An antibody Fv against a bacterial DUF1330 domain-containing protein

The starting design was an antibody Fv that sat across a bacterial DUF1330 domain-containing protein, its heavy chain mainly against loops and its light chain mainly against a helical face. Nothing here was made or assayed, so the structures and the effects on binding are all predictions.

Target sequence: MDTFFWREAAPGFHYPPMPAYIIARVQVRDWERYREYTKRTPAAIEKFGGRFIVRGGETITLEGPTEPDRLVIIEFPSLDEAKAFYHSEEYSEAKKFREGAATGQFLAVEGWSG

Starting design: VH: QVQLQESGPGLVKPSETLSLTCTVSGFSVSDHSLHWVRQAPGKGLEWLGVITNKRDILYNTPFTSRLTISVDTSKNQFSLKLSSVTAADTAVYYCARGANYSLGHWGQGTLVTVSS VL: EIVLTQSPDFQSVTPKEKVTITCRASQSIMTYVHWYQQKPDQSPKLLIKHTSILQSGIPSRFSGSGSGTDFTLTINSLEAEDAATYYCQQSDFDFFTFGQGTKLEIK

In silico complex, binder last:
Amino acid sequence: MDTFFWREAAPGFHYPPMPAYIIARVQVRDWERYREYTKRTPAAIEKFGGRFIVRGGETITLEGPTEPDRLVIIEFPSLDEAKAFYHSEEYSEAKKFREGAATGQFLAVEGWSG
Amino acid sequence: QVQLQESGPGLVKPSETLSLTCTVSGFSVSDHSLHWVRQAPGKGLEWLGVITNKRDILYNTPFTSRLTISVDTSKNQFSLKLSSVTAADTAVYYCARGANYSLGHWGQGTLVTVSS
Amino acid sequence: EIVLTQSPDFQSVTPKEKVTITCRASQSIMTYVHWYQQKPDQSPKLLIKHTSILQSGIPSRFSGSGSGTDFTLTINSLEAEDAATYYCQQSDFDFFTFGQGTKLEIK
């Protein structure tokens, strides 16, 4: 049974944009080339209002199968900005250095205001 | 409670292999990233490499051909081997535990002298 | 690769003075800079992580700031015990880079 209550902004106000996150699980196979990619991604991320909140930090598996991949989480102002970043010319140029150097899964997910 | 302790020979001959072990307590080597850093006498800190808790082993570029980092989880130890040493490799060698992209816990360091 | 250049290399200082040490990155970074203190014959000690977060047990006279390419460590009222070598450090994932160090001595 759902017992939550809705909140509404007063007329003429909007809820703040909910942040969104790109979550990447990465296996690096060629660190020399991968570092060329990581040199270039900060500028592209910044252009679209993003910031790193996890960048390959230590991961401890608390339950379930051990997480084998490095995790990266990038916060963006919105899901639209996260998608625009990923498909941008700036990121597409940087991504060329990741090709062949690392494999991974990249997700964009909307944040929750709670 | 977290402790790191370097051990190994203090004198190594040129062209031979420098070998050090870091024994840790208060945590498992498999749960944290573990780093080697050295400091030549009168010089600055030089990062050598790391073993991550994902078992990735990464080396600073100048050392990729000579440096080997390994771990022994059953002994709660990790190790460094540096081959083909010269006098330029004389330094205090530190092991350290990484956290939040920094080094919060350090061993006391051990001096290794490379000399005939 | 990113190079961290500290300034000055050496400074002779008087107690109670304000001291500022700079760390400049060779290109803009989106990550934090961390600061270490190393006294003679001792291991380095982490002072400040994430540019500005003072570590437990470190006196409040130490502070850090900066972003992009320029970062500073400030000692607002130098004590004699602050005579040491100071290092900045950054990381690109697990790859670490140290500045060359700044040695402070008491006049």

Numbering is sequential along each chain; binder residues are marked heavy or light, and all others are the target's. Heavy S33, N53 and Y101 hydrogen-bonded to the target stretch from R55 to T59. In CDR-L3, light F93 lay among target Y34, T38, R55, R70 and V72, and light F95 rested against W31 and R35. Heavy D56 and light D94 formed salt bridges with R70, and light D92 with R55.

The first step combined heavy K54Y, heavy G98D and light F93Y, and ranked worse than the start. Heavy K54, in CDR-H2, had bonded to the E67 backbone, and heavy G98, in CDR-H3, had grazed E58. The variant could not be placed reliably, so repulsion between the new aspartate and E58 is only a possibility. The start remained the reference, the best design so far and the basis for the next substitutions.

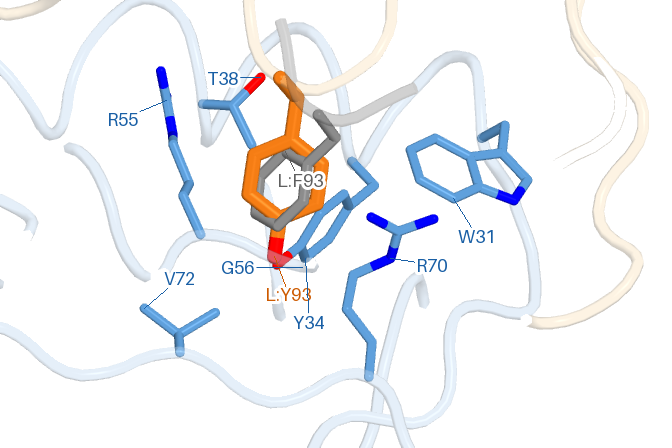
Light F93Y near target Y34, T38, R55 and R70, with the old side chain gray, the new one orange and the target's residues blue. Throughout, dashed lines are the polar contacts of just the one model drawn; a bond that most other predictions lack is treated as absent in the text.

Heavy K54F with light F93L came out ahead in the prediction and became the reference. The phenylalanine exchanged the lysine's backbone hydrogen bond for packing against T59, D69 and R70, while the smaller leucine settled against W31, Y34 and T38. Light D92 switched its salt bridge from R55 to R35, and heavy Y101 gained a hydrogen bond to R70. Either substitution could have supplied the gain.

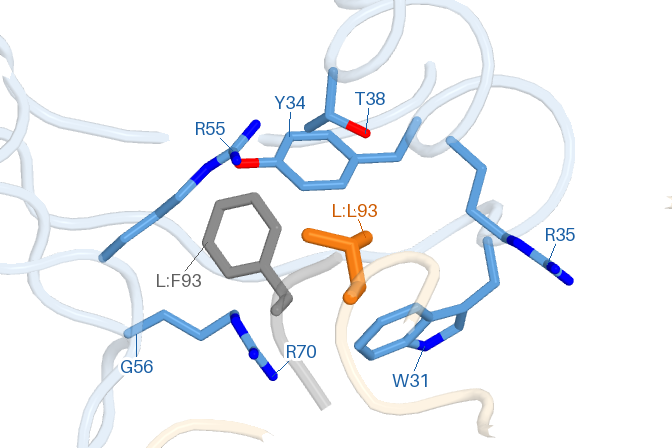
Light F93L beside target W31, Y34 and T38.

Heavy L58I with heavy G98A was a predicted loss. The isoleucine, in CDR-H2, still met W31, and the alanine only brushed E58, as the glycine had. Light F95 lost its contact with W31, but the substituted positions themselves explain little.

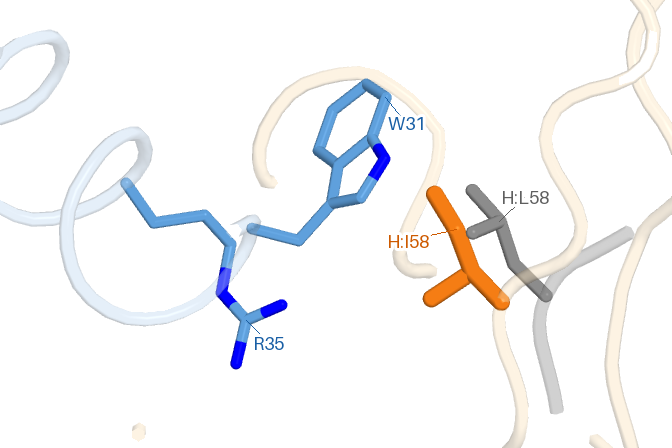
Heavy L58I near target W31 and R35.

Light D92Y with light L93F ranked far worse. The pair removed the aspartate's salt bridge to R35 and put two rings side by side in CDR-L3. They may have been hard to accommodate in this setting, though there was no dependable model of the complex to confirm it.

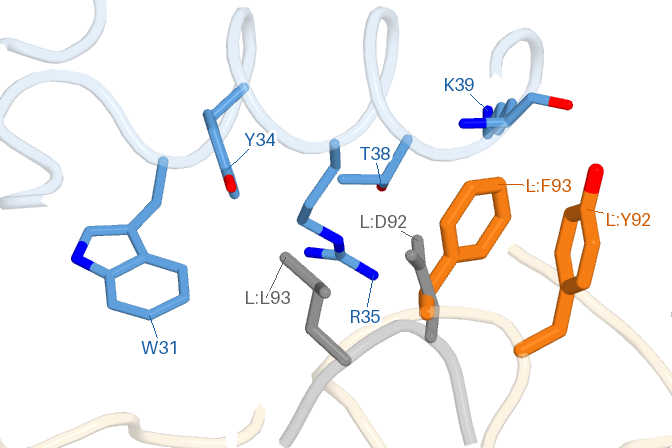
Light L93F and D92Y, laid onto the earlier design's pose, near target W31, R35 and T38.

Heavy Y101F with light L93F was predicted to bind more weakly. Heavy Y101 had hydrogen-bonded to R70 and the R55 backbone; phenylalanine lay along R55, G56 and G57 with neither bond. Light F93 kept the leucine's partners and added R55, which makes the missing tyrosine hydroxyl the likelier cost.

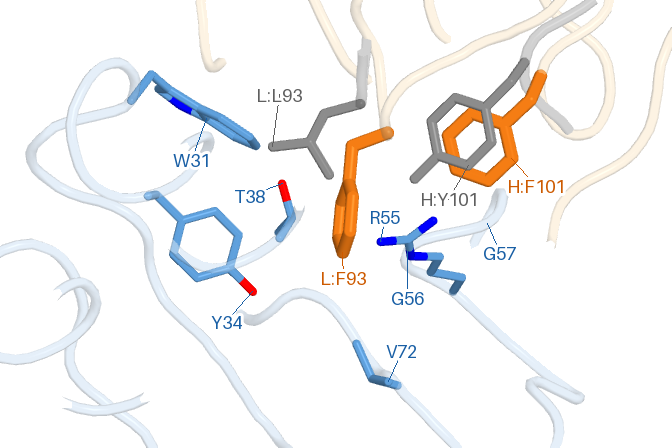
Light L93F and heavy Y101F with target Y34, R55, G56 and G57.

The next step, heavy F54M and G98R with light L93F, ranked better and was carried forward. The pose shifted. Heavy R98 reached the G56 backbone with a hydrogen bond, something glycine had no side chain to do, and heavy M54 lay against E67. Light F93 extended beyond the leucine's contacts to R55, G56, R70 and V72, and heavy D56 paired with R70. The gain belongs to the combination, since light L93F had also appeared in losing variants.

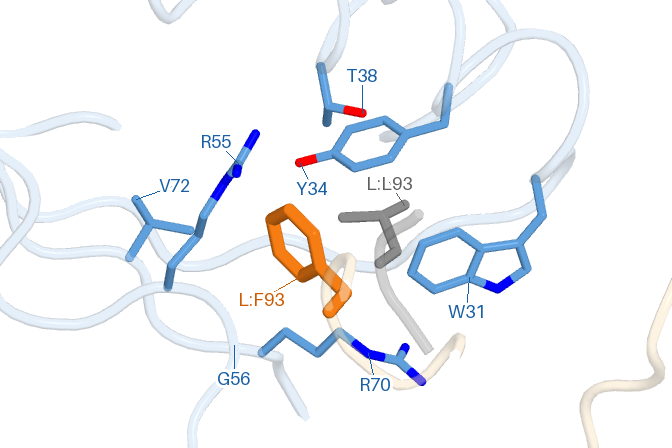
Light L93F among target W31, Y34, T38, R55, R70 and V72.

Heavy I57K and L58I with light D92Y were predicted to bind more tightly, giving a new reference. The pose moved again. Light D92 had been only loosely engaged by then, whereas the tyrosine leaned on P42 and bonded to R55 through its own backbone; proline rings are good partners for aromatic side chains. Heavy I58 stayed on W31, which heavy K57 scarcely reached, and heavy D56 left R70 for W31. Heavy L58I and light D92Y had each been part of a loss, so their value probably depended on their surroundings.

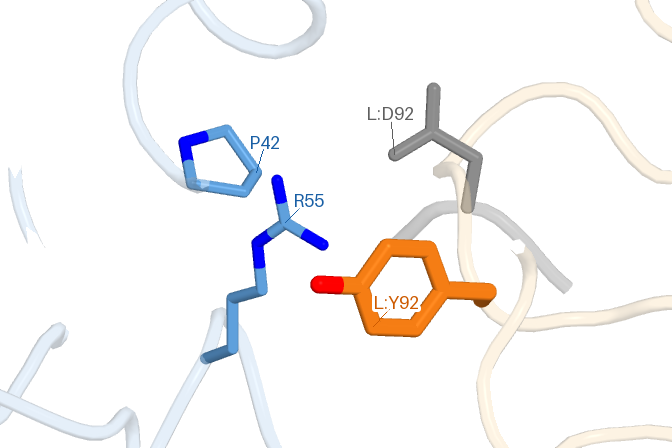
Light D92Y beside target P42 and R55, with the old binder laid onto the new pose.

Heavy I58V with light F93I and F95I came out far behind. In the reference, heavy I58 touched W31, light F93 now lay on T38 and K39, and light F95 covered W31 and R35. Shrinking all three plausibly left too little surface against the helix, although the variant's position was too uncertain to inspect.

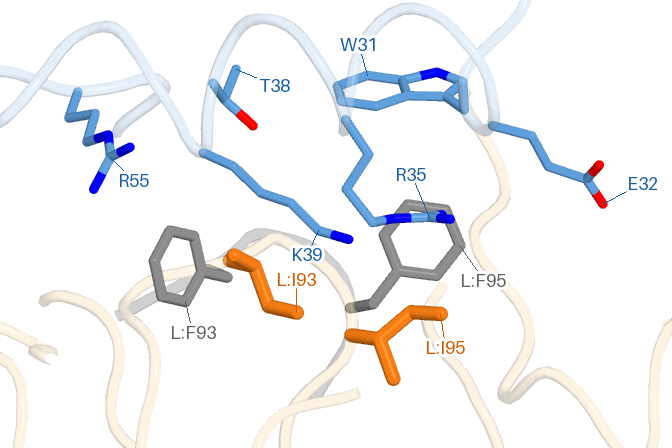
Light F95I and F93I near target W31, R35, T38 and K39.

Heavy S33H with light F96Y was a predicted gain, and both were kept in the reference. The histidine, in CDR-H1, preserved the main-chain hydrogen bond and packing with E58, and traded the serine's other bond to E58 for one to the G56 backbone. Light position 96 had no consistent target contact either way. The visible change points to the histidine's longer reach, but an indirect contribution from the tyrosine cannot be excluded.

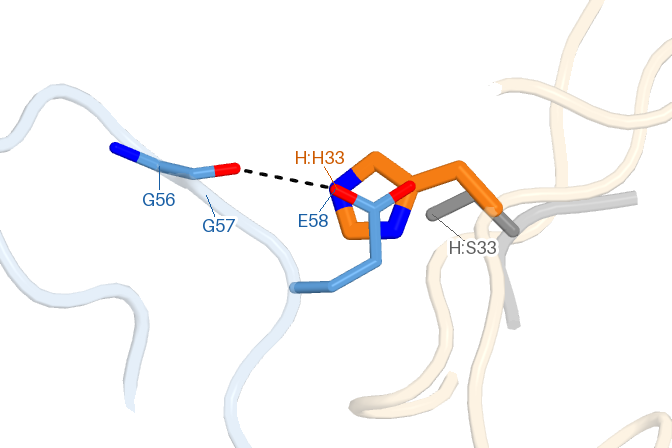
Heavy S33H beside target G56, G57 and E58.

Light Q27D, D94Q and F95Y together were predicted to destabilize the complex greatly. Light Q27, in CDR-L1, had bonded to the K39 backbone, light D94 had paired with R70, and light F95 had covered W31, E32 and R35. No trustworthy arrangement emerged. Losing the charge opposite R70 is a reasonable suspect, though it was not tested alone.

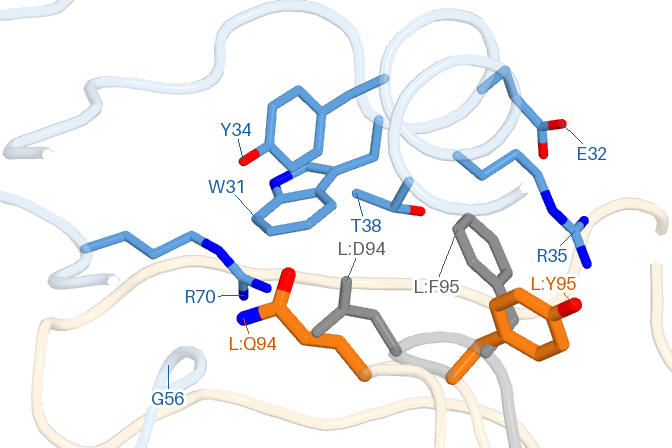
Light D94Q and F95Y, laid onto the earlier design's pose, near target W31, E32, R35 and R70.

Heavy H33P with light F93I and F95W ranked far worse. Proline, lacking both a backbone NH and a polar side chain, still touched E58 but made no hydrogen bond to it or to G56, and heavy N53 let go of T59. Light I93 withdrew from T38 and K39, while light W95 retained W31 and R35. Both chains therefore seem to have lost part of their hold.

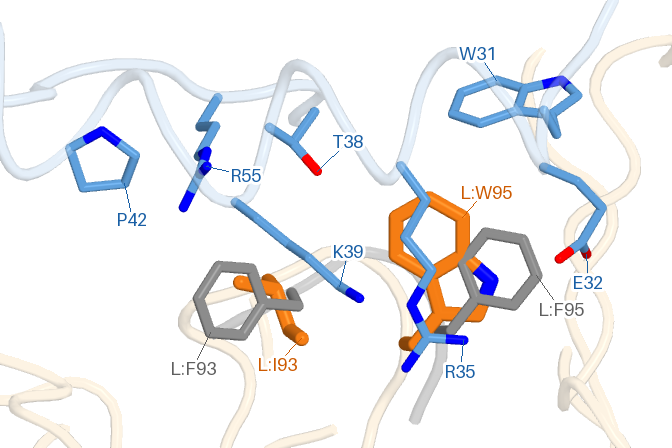
Light F95W and F93I with target W31, R35, T38, K39 and R55.

Heavy Y101P with light D94N was a large predicted loss. The tyrosine had bonded to the backbone of R55 and G57, and the aspartate had formed the salt bridge to R70. Proline could distort CDR-H3, and asparagine keeps aspartate's shape without its charge. With no reliable placement of the variant, either explanation remains open.

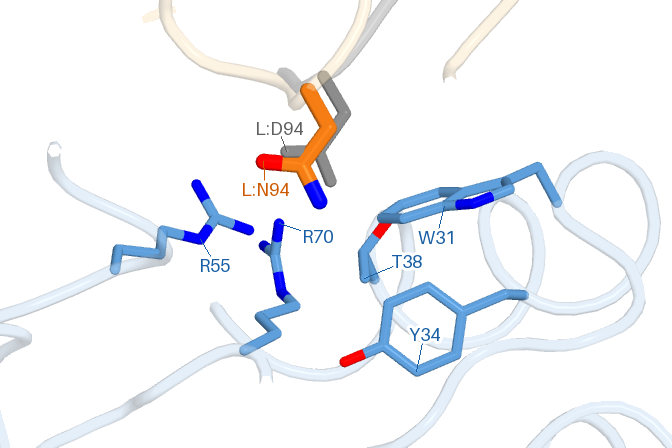
Light D94N, laid onto the earlier design's pose, near target W31 and R70.

Heavy H33S and M54K with light F95W came out behind. Serine kept hydrogen bonds to E58 but missed G56, and heavy R98 lost the salt bridge it made with E58 in the reference. The lysine bonded to the backbone of T59 and E67 but gave up the methionine's packing against E67 and P68. The tryptophan left W31 and E32, lying on R35 and K39. The new polar contacts apparently did not cover these losses.

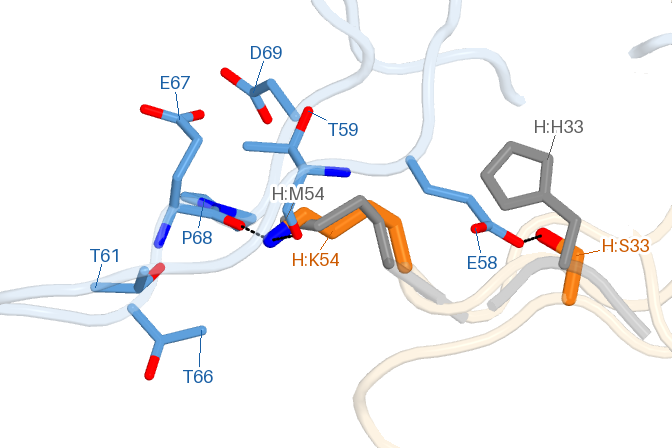
Heavy M54K and H33S near target E58, T59, E67 and P68.

Heavy R98L with light Q27E ranked about level with the reference, which was retained. Leucine gave up the arginine's bonds to G56 and E58, while the glutamate replaced a bond to the K39 backbone with a salt bridge to that lysine. Heavy H32 also picked up E58. These gains may have offset the loss, or the arginine may have mattered less than its contacts suggested.

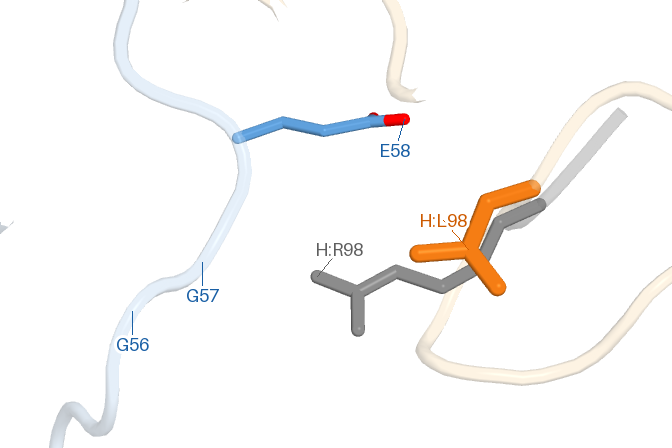
Heavy R98L beside target G56, G57 and E58.

Heavy N53Q with light Y92L was predicted to bind more weakly. Both new residues kept the old interactions, glutamine with E58 and T59 and leucine with P42 and R55, and the leucine even added F52. These contacts do not explain the result. The cost may have arisen elsewhere, as heavy M54 left P68 and heavy T61, in the framework, left E32.

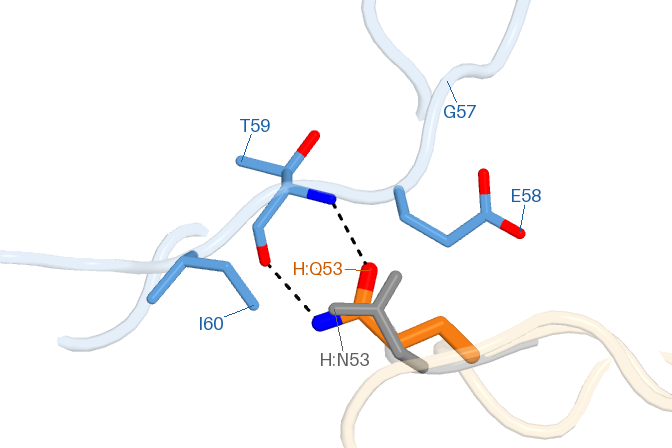
Heavy N53Q near target E58, T59 and I60.

Heavy H33S with heavy R98A came out far behind in the prediction. Both of the original side chains had bonded to the G56 backbone, and neither replacement did. The salt bridge to E58 went too, as did the bonds from heavy Y101 to R55 and G57. Variants replacing only one of the two had fared less badly, suggesting that histidine and arginine partly covered for each other on this loop.

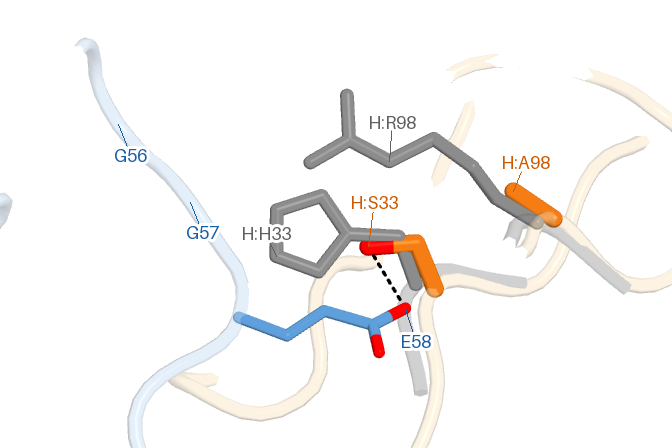
Heavy H33S and R98A beside target G56, G57 and E58.

Heavy I58F with light F93W ranked far worse. Heavy F58 still met W31, but heavy D56 lost that residue and heavy T61 lost E32. Light W93 kept K39 and exchanged T38 for R35. The larger rings may have pushed neighbouring parts of the binder off the helix.

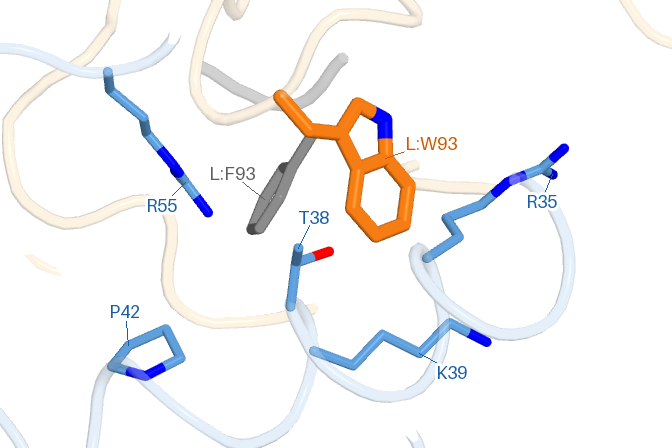
Light F93W near target R35, T38 and K39.

Heavy K57M with light F93W and F95E was predicted to bind far more weakly. Heavy position 57 remained at the fringe of W31, and the tryptophan again left T38, this time for P42. Light E95 formed a salt bridge with R35 but abandoned W31 and E32, and heavy R98 lost its bond to G56. New polar contacts, including one from light D94 to T38, seem to have been a poor exchange for the phenylalanines' fit.

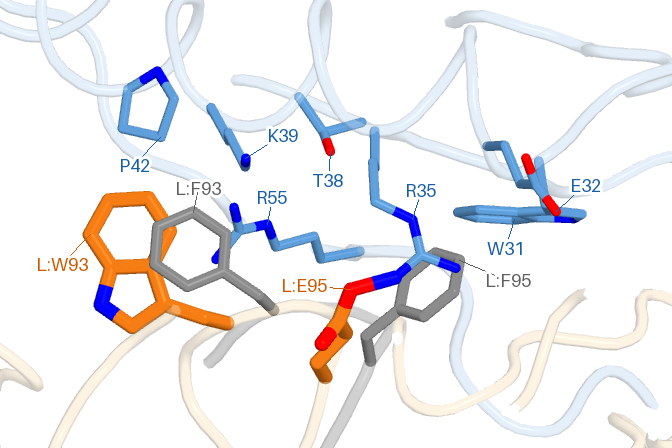
Light F93W and F95E with target W31, R35, K39 and P42.

The best design overall was the reference established by heavy S33H and light F96Y. It also carried heavy K54M, I57K, L58I and G98R and light D92Y, with light F93 restored. It ranked far better than the start, and its interface was modelled with confidence.

Final design: VH: QVQLQESGPGLVKPSETLSLTCTVSGFSVSDHHLHWVRQAPGKGLEWLGVITNMRDKIYNTPFTSRLTISVDTSKNQFSLKLSSVTAADTAVYYCARRANYSLGHWGQGTLVTVSS VL: EIVLTQSPDFQSVTPKEKVTITCRASQSIMTYVHWYQQKPDQSPKLLIKHTSILQSGIPSRFSGSGSGTDFTLTINSLEAEDAATYYCQQSYFDFYTFGQGTKLEIK

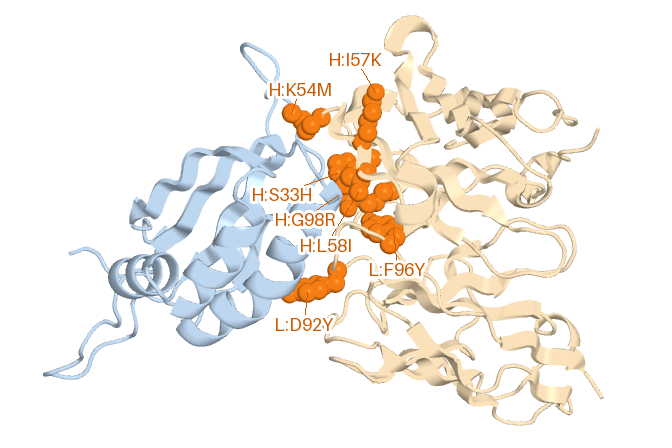
The whole final complex, with the target pale blue, the binder pale orange and the side chains that differ from the start as orange spheres.

On this target, the predictions favor hydrogen bonds to the backbone from R55 to T59, supplied by heavy H33, N53, R98 and Y101, with the arginine also pairing with E58. Against the helical face they favor well-sized hydrophobic or aromatic side chains: heavy I58 on W31, light F95 across W31, E32 and R35, light F93 on T38 and K39, and light Y92 on P42. They also favor methionine at heavy 54, against T59, E67 and P68, and a negative charge at light 94, opposite R70.

Because substitutions always came in groups, each preference is an inference. In the final setting, the predictions argue against proline at heavy 33 or 101, small residues at heavy 33 and 98 together, neutralizing light D94, and replacing light F93 or F95 with either smaller or bulkier side chains.